The target is a Bacteroidota beta-hydroxyacyl-ACP dehydratase, or possibly one domain of it: MLTGDFFNIENLSQDNGSIKADIRLNAGHRIYSGHFPGMPVVPGVCQILIIKEVLCSCESDPALLSEAKVCKFINMMNPSDVSGLTCAITREELPGGGISFSGTLSDTNRTYLKIKGILRKENG

The starting binder is an antibody Fv, numbered sequentially along each chain: VH: EVQLVESGGGLVQPGGSLRLSCAASGFTFRFRLNSWVRQAPGKGLEWVASIDIVKGTTDYADSVKGRFTISADTSKNTAYLQMNSLRAEDTAVYYCARAYSVGAPFVLWGQGTLVTVSS VL: DIQMTQSPSSLSASVGDRVTITCRASQDISDYLAWYQQKPGKAPKLLIYSASRLQSGVPSRFSGSGSGTDFTLTISSLQPEDFATYYCQQVYSFPLTFGQGTKVEIK

Predicted starting complex, target first:
């Protein structure tokens, strides 16, 4: 779980299947040591987890599993250079009980990640 | 809509105890930082205690350390404030408030519950 | 502990006036500063977070500025419904602390 360690949600709003969360990254996190110490990069898997954790924090059923269908990393994310990181998600319930979603991570200057995926229960 | 509802306030003698509850209703979203803020009659806001429900860490104002205990039951989305050894200066409206994380603003507030400590 | 000092303690203004409230932290808190509005008999309501970000549903006549130790809340054109007490709060470190409040009265 990255929330509270790697990043924090500062504020969040929801409106008709849209979620927007203001994110504060922990630029001093231990994950940035060891590789390019003067030029830290947020790993792509961590960016995906930010979106998943924000989405799951808005769901009533914590047993849902997530599946990434499409994932595009657009710009390299340096946690020290990010200005006002926003996680934006749109979601829709599927007839079979799963949730389809699209998500982005962006700041005021650039987009870092676009992802589409599905949350569903394992036995579904 | 998520709403916070405090309960457990009332009249108590000095040296007595009360337990306040703060239950969320409506949406099941989980706020990581749960706090109590009090306001004495005609006075400003005073932070009392906070619990980080993920780490389990607690923090208290000096004025209540050793007398008050904050706790949470995440399965009920409820926070509690156990108040012991109550004093006249603890008389206040007690609000519960929630933030998405430590370092975030209090985005959600309850209506408040009045605690009166008087002989 | 970080002390928060608001100024002024109270003010009276007319509808349409520009109102400015200041908040000073006893040490650098970066932008970890929130502003709340409280009407009599009601719970506080978040107006501004991260010193300058407007909370959803709050009218755009409210704005915040500052970083470090000096912060300002501005109401660009005061409305009758803005009669309230305003509090700043630092969320940088525990113990969390509020300013003493500023009461705004409408003439």

The site spans the target's strand residues Asn8 to Leu12, Asp22 and Arg24, its N-terminal loop, and a helix end around Ser57. Heavy CDR3 and the light chain cover the strands, while heavy CDR1 reaches the loop and helix. All structures and outcomes here are computed from models of the interface, not measured.

Binding-wise, the variant with phenylalanine in place of light Tyr32 and aspartate in place of light Tyr49 is predicted to be severely impaired. Tyr32 rests against target Arg24, and Tyr49 lies across target Glu10 and Asn11 while hydrogen-bonding to Asp22. The variant cannot be placed reliably, so its contacts are unknown. A carboxylate beside acidic residues is a plausible problem, though neither mutation is tested alone.

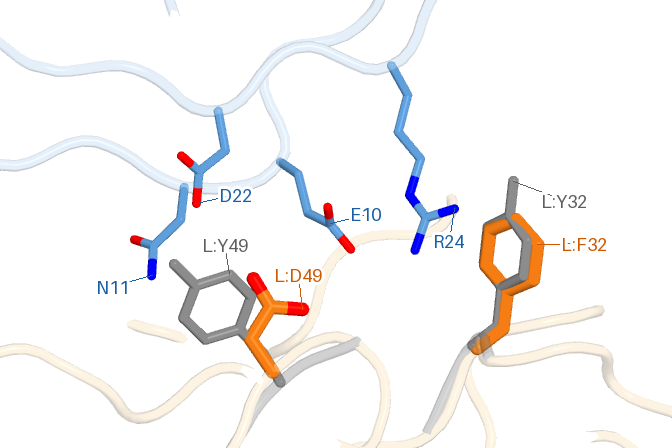
Light Asp49 and Phe32 are overlaid on the earlier pose near target Glu10, Asn11, Asp22 and Arg24, with old side chains gray, new ones orange and target residues blue. Dashes in these pictures mark polar contacts in a single prediction; a bond that most other predictions lack is treated as absent in the text.

The computed verdict on proline in place of heavy Phe29 and glutamine in place of heavy Arg32 is improved binding. Position 29 shifts from target Ser57 to Cys58, and Gln32 only grazes the target, giving up arginine's hydrogen bond to the Thr3 backbone. Heavy Arg30 gains a backbone-to-backbone hydrogen bond with target Ser57, while heavy Tyr100 loses its bond to target Leu12. Proline may settle the loop against the helix. This pair becomes the current lead.

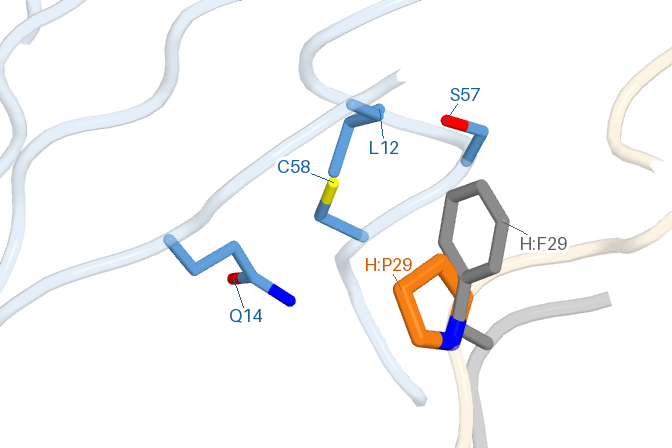
Proline in place of heavy Phe29 is shown with target Leu12, Gln14, Ser57 and Cys58.

Grafting glutamate in place of heavy Asn34 onto the current lead leaves its predicted grip about the same. Neither side chain keeps steady contact with the target, so the added charge has no evident partner. Asn34 stays.

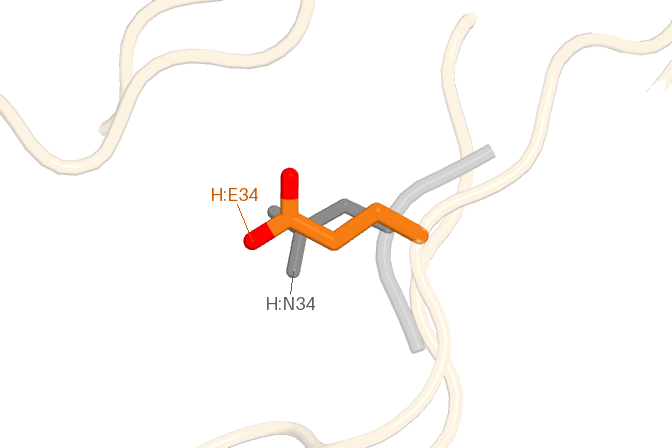
Glutamate replaces heavy Asn34, with no target residue near enough to draw.

Should tyrosine be adopted in place of heavy Gln32, the target is expected to be held more tightly. Glutamine only brushes target Gly4 and Asn8, whereas tyrosine lies against Met1 and Thr3. The ring probably offers the N-terminal loop a broader packing surface. Nearby, heavy Thr28 takes over from heavy Phe27 against target Cys58, Glu59 and Ser60. The mutation joins the current lead.

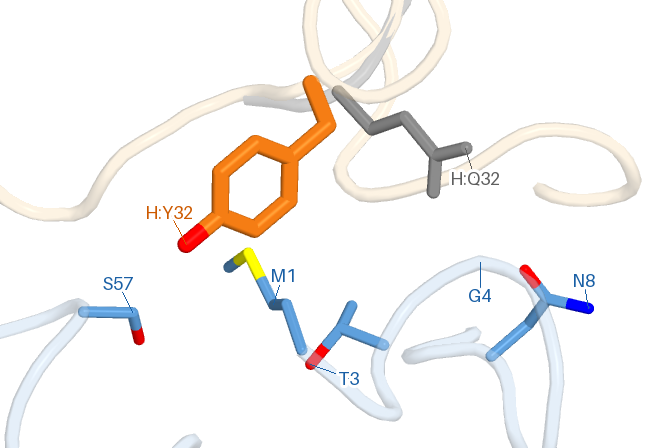
Tyrosine in place of heavy Gln32 appears with target Met1, Thr3, Gly4 and Asn8.

Histidine in place of heavy Thr28, with methionine in place of heavy Arg30, is modelled as strongly affinity-reducing. His28 abandons target Cys58 to Ser60 and scarcely reaches Ser57. Met30 preserves the backbone pairing with Ser57 but lacks arginine's side-chain hydrogen bonds to the backbone of target Cys56, Ser57 and Glu59. Either loss could matter, and both mutations are dropped.

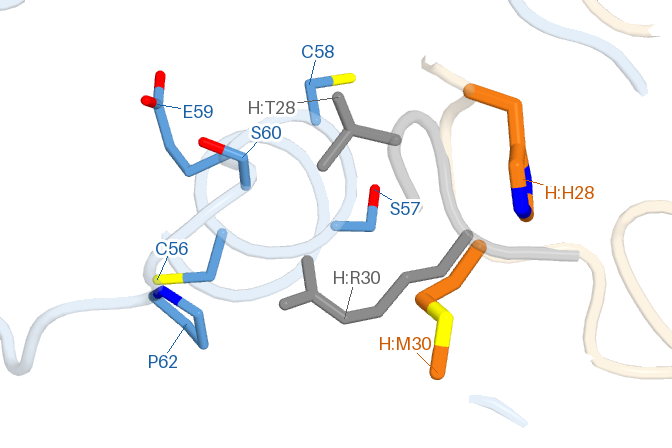
Heavy His28 and Met30 are shown beside target Cys56 to Ser60 and Pro62.

For binding, the variant with asparagine in place of heavy Ser101 and threonine in place of heavy Val102 is predicted to be impaired. Asn101 keeps serine's contacts with target Asn8 and Ile9, and the Thr102 backbone adds a hydrogen bond to Asn8. However, heavy Ala104 and Pro105 come off target Glu10, and light Tyr49 stops packing against target Asp22. The local gain seems to cost fit elsewhere, and the lead stands.

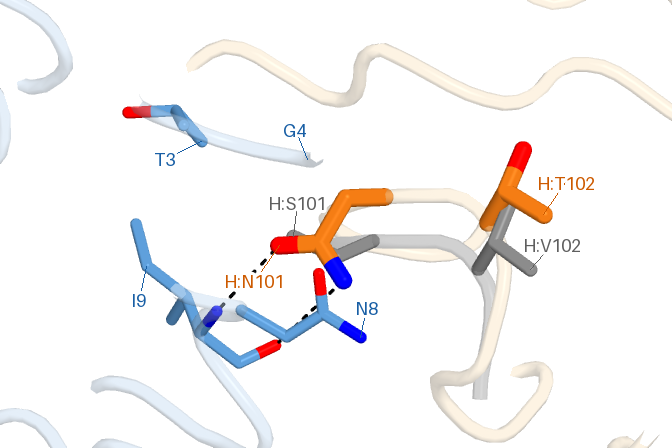
Heavy Asn101 and Thr102 appear with target Thr3, Gly4, Asn8 and Ile9.

The predicted verdict on serine in place of heavy Tyr100 and asparagine in place of heavy Gly103 is greatly reduced binding. In the current lead, Tyr100 spans target Ile9, Asn11 and Leu12 and again hydrogen-bonds to the Leu12 backbone. Serine reaches only Ile9, while position 103 remains marginal. Lost aromatic coverage of the strand is a likely cause, although replacing glycine may also strain the loop. Neither is kept.

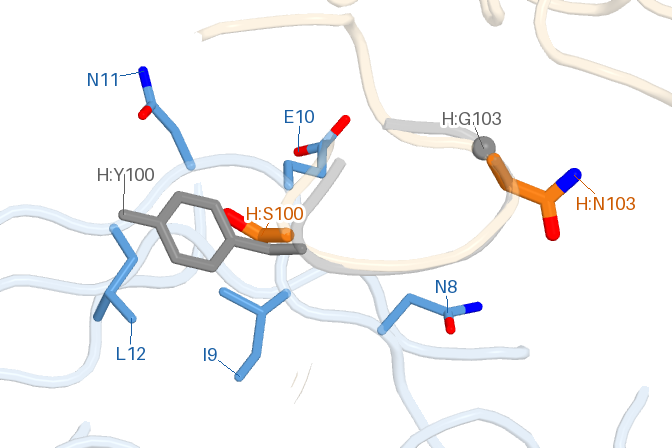
Heavy Ser100 and Asn103 are drawn along target Asn8 to Leu12.

Putting threonine in place of heavy Ile53 loosens the current lead's modelled grip. Neither residue touches the target steadily, so direct contacts do not explain the result. Heavy Thr28 leaves target Cys58 to Ser60 while heavy Phe31 meets target Met1 and Ser57, suggesting that isoleucine helps position the neighbouring CDR1. Ile53 stays.

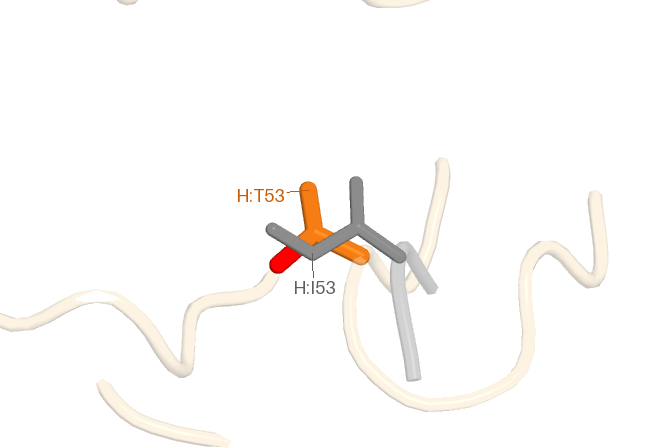
Threonine replaces heavy Ile53, with no target residue within drawing range.

Should glutamate be adopted in place of light Asp31, the target is predicted to be held more weakly. The salt bridge to target Arg24 survives, but packing is lost between heavy Ser101 and target Ile9, and between heavy Pro105 and target Glu10. The longer side chain may preserve the charge pair by nudging the Fv out of position. Aspartate is retained.

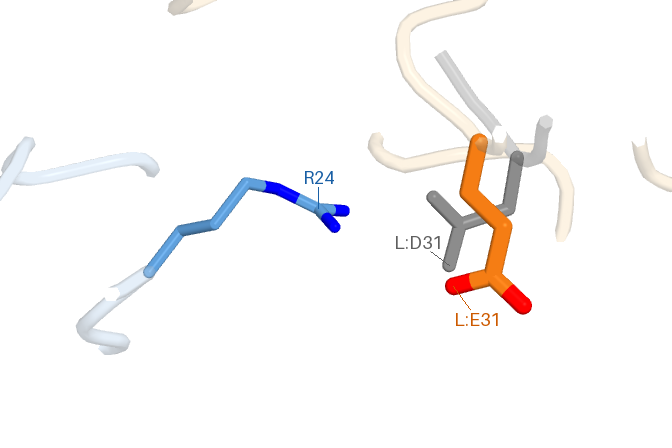
Glutamate in place of light Asp31 is shown with target Arg24.

Arginine in place of heavy Ser101, with alanine in place of light Asp31, is computed to be sharply affinity-reducing. Ser101 fits against target Asn8 and Ile9, bonding to the Ile9 backbone, and Asp31 pairs with target Arg24. No trustworthy arrangement emerges for the variant. Arginine may crowd the strand, and alanine cannot form a salt bridge, but the effects cannot be separated. The lead is unchanged.

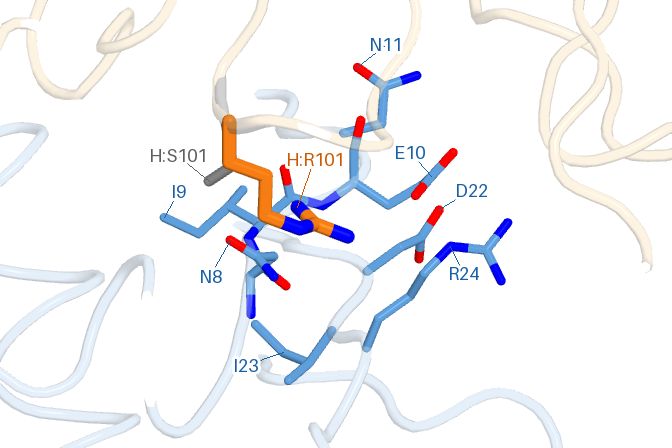
Heavy Arg101 is superimposed on the earlier pose, near target Asn8 to Asn11 and Asp22 to Arg24.

Binding-wise, the variant with glycine in place of light Asp31 and arginine in place of light Tyr49 is modelled as heavily impaired. Arg49 forms salt bridges with target Glu10 and Asp22, but Gly31 offers target Arg24 only a backbone hydrogen bond, and heavy Ser101 loses its packing against target Asn8 and Ile9. The new charge pairs apparently cannot repay what is lost, so both mutations are set aside.

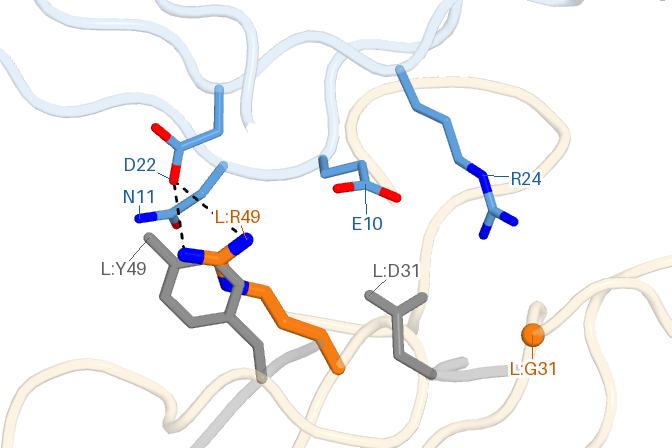
Light Arg49 and Gly31 appear with target Glu10, Asn11, Asp22 and Arg24.

The computed verdict on methionine in place of heavy Tyr100 and histidine in place of heavy Val107 is much reduced binding. Methionine still meets target Ile9 and Leu12 but loses Asn11 and the hydrogen bond to Leu12. Position 107 only skims Asn11 either way, and heavy CDR1 contacts rearrange. Together with the serine variant, this suggests that the strand favors tyrosine's ring, though neither variant isolates it. The lead stands.

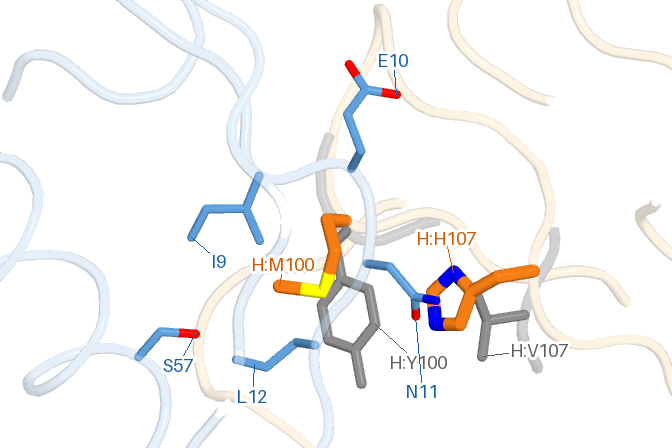
Heavy Met100 and His107 are shown with target Ile9 to Leu12 and Ser57.

Grafting methionine in place of heavy Phe31 and threonine in place of heavy Val54 onto the current lead improves its predicted grip. Position 31 has no steady target contact before or after. Thr54 keeps valine's contact with target Met1 and adds Gly4, while heavy Phe27 reclaims target Cys58 to Ser60 from heavy Thr28. A polar residue of valine's size may suit the N-terminal loop, but Met31 could contribute indirectly. Both are carried forward.

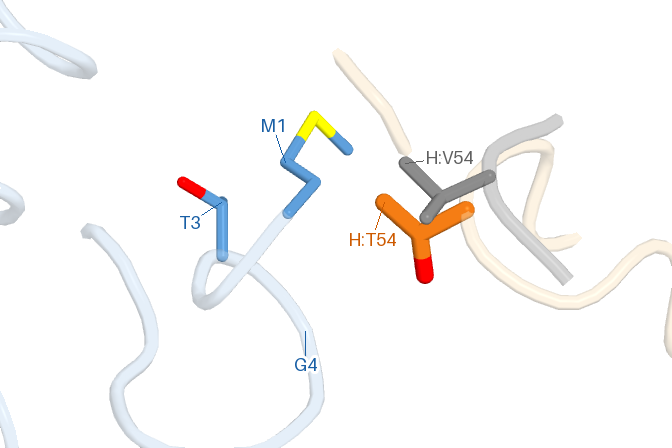
Threonine in place of heavy Val54 is drawn with target Met1, Thr3 and Gly4.

Should isoleucine be adopted in place of heavy Phe27, the target is expected to be held about equally tightly. Phenylalanine lies against target Cys58, Glu59 and Ser60, whereas isoleucine makes no lasting contact. That packing therefore seems to contribute little. The lead keeps Phe27.

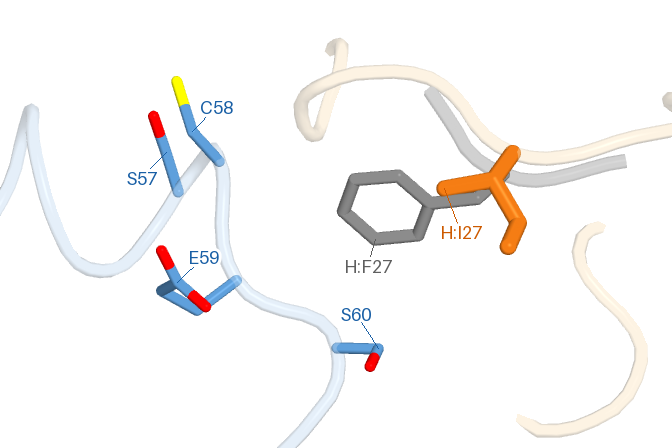
Isoleucine in place of heavy Phe27 appears with target Ser57 to Ser60.

Tyrosine in place of heavy Phe27, with glutamine in place of light Tyr32, is modelled as roughly affinity-neutral. Tyr27 trades packing against target Glu59 and Ser60 for a hydrogen bond to the Cys58 backbone, and light Gln32 still rests on target Arg24. Other contacts lapse, including the bond from light Ser50 to Arg24. Gains and losses may cancel, and neither mutation is adopted.

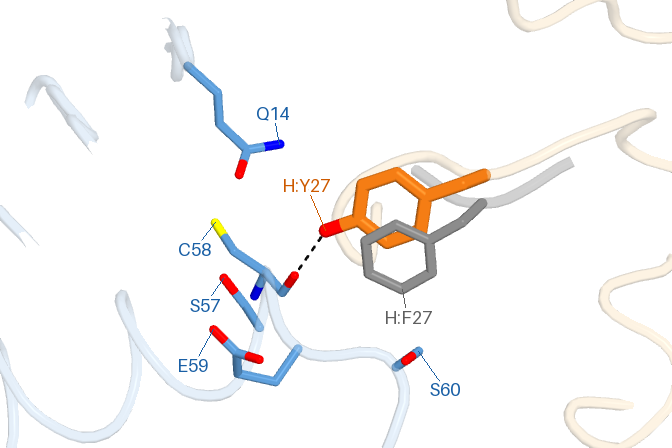
Tyrosine in place of heavy Phe27 is shown with target Gln14 and Ser57 to Ser60.

For binding, the variant with serine in place of heavy Arg30 and glutamate in place of light Tyr32 is predicted to be severely impaired. In the lead, Arg30 engages target Ser57 and light Tyr32 lies against target Arg24. The variant's placement is too uncertain to reveal new contacts. Glutamate might seem a natural partner for Arg24, but nothing shows that pair forming, and either mutation could be responsible. Both are dropped.

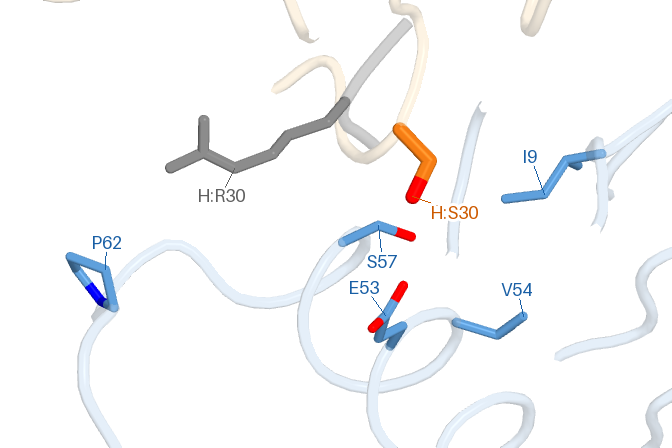
Heavy Ser30 is overlaid on the earlier pose, near target Ile9, Glu53, Val54, Ser57 and Pro62.

The best design carries heavy Pro29, Met31, Tyr32 and Thr54 with the original light chain. Its interface is confidently modelled, and its predicted binding is far better than at the start.

Its sequence is: VH: EVQLVESGGGLVQPGGSLRLSCAASGFTPRMYLNSWVRQAPGKGLEWVASIDITKGTTDYADSVKGRFTISADTSKNTAYLQMNSLRAEDTAVYYCARAYSVGAPFVLWGQGTLVTVSS VL: DIQMTQSPSSLSASVGDRVTITCRASQDISDYLAWYQQKPGKAPKLLIYSASRLQSGVPSRFSGSGSGTDFTLTISSLQPEDFATYYCQQVYSFPLTFGQGTKVEIK

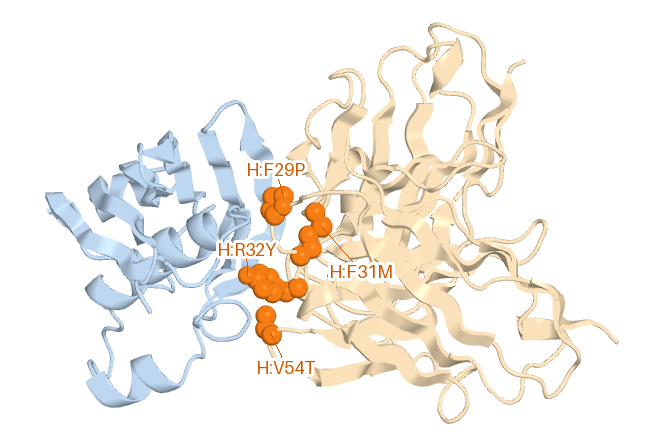
The whole complex shows the target in pale blue, the binder in pale orange and the side chains changed from the start as orange spheres.

The predictions favor a binder that preserves its fit along the target's strands. On the heavy chain, that means tyrosine at 100 across target Ile9 to Leu12, a small hydrogen-bonding residue at 101 beside the Ile9 backbone, and Ala104 and Pro105 against target Glu10. On the light chain, it means the short acid Asp31 opposite target Arg24 and Tyr49 over target Glu10, Asn11 and Asp22, supported by polar contacts from light Ser50, Arg53 and Gln55.

The modelled gains come from heavy CDR1 and CDR2. An aromatic ring at heavy 32 against target Met1 and Thr3 has the clearest support, while Pro29 by the helix and Thr54 by the N-terminal loop are each supported only as half of a pair. Heavy 27 and 34 tolerate the substitutions tried, whereas heavy Arg30 and Ile53 are safest retained. The predictions argue against lengthening light Asp31 and, on the evidence of paired mutations, against removing its charge, putting a charge at light 49, enlarging heavy Ser101 or giving up the ring of heavy Tyr100.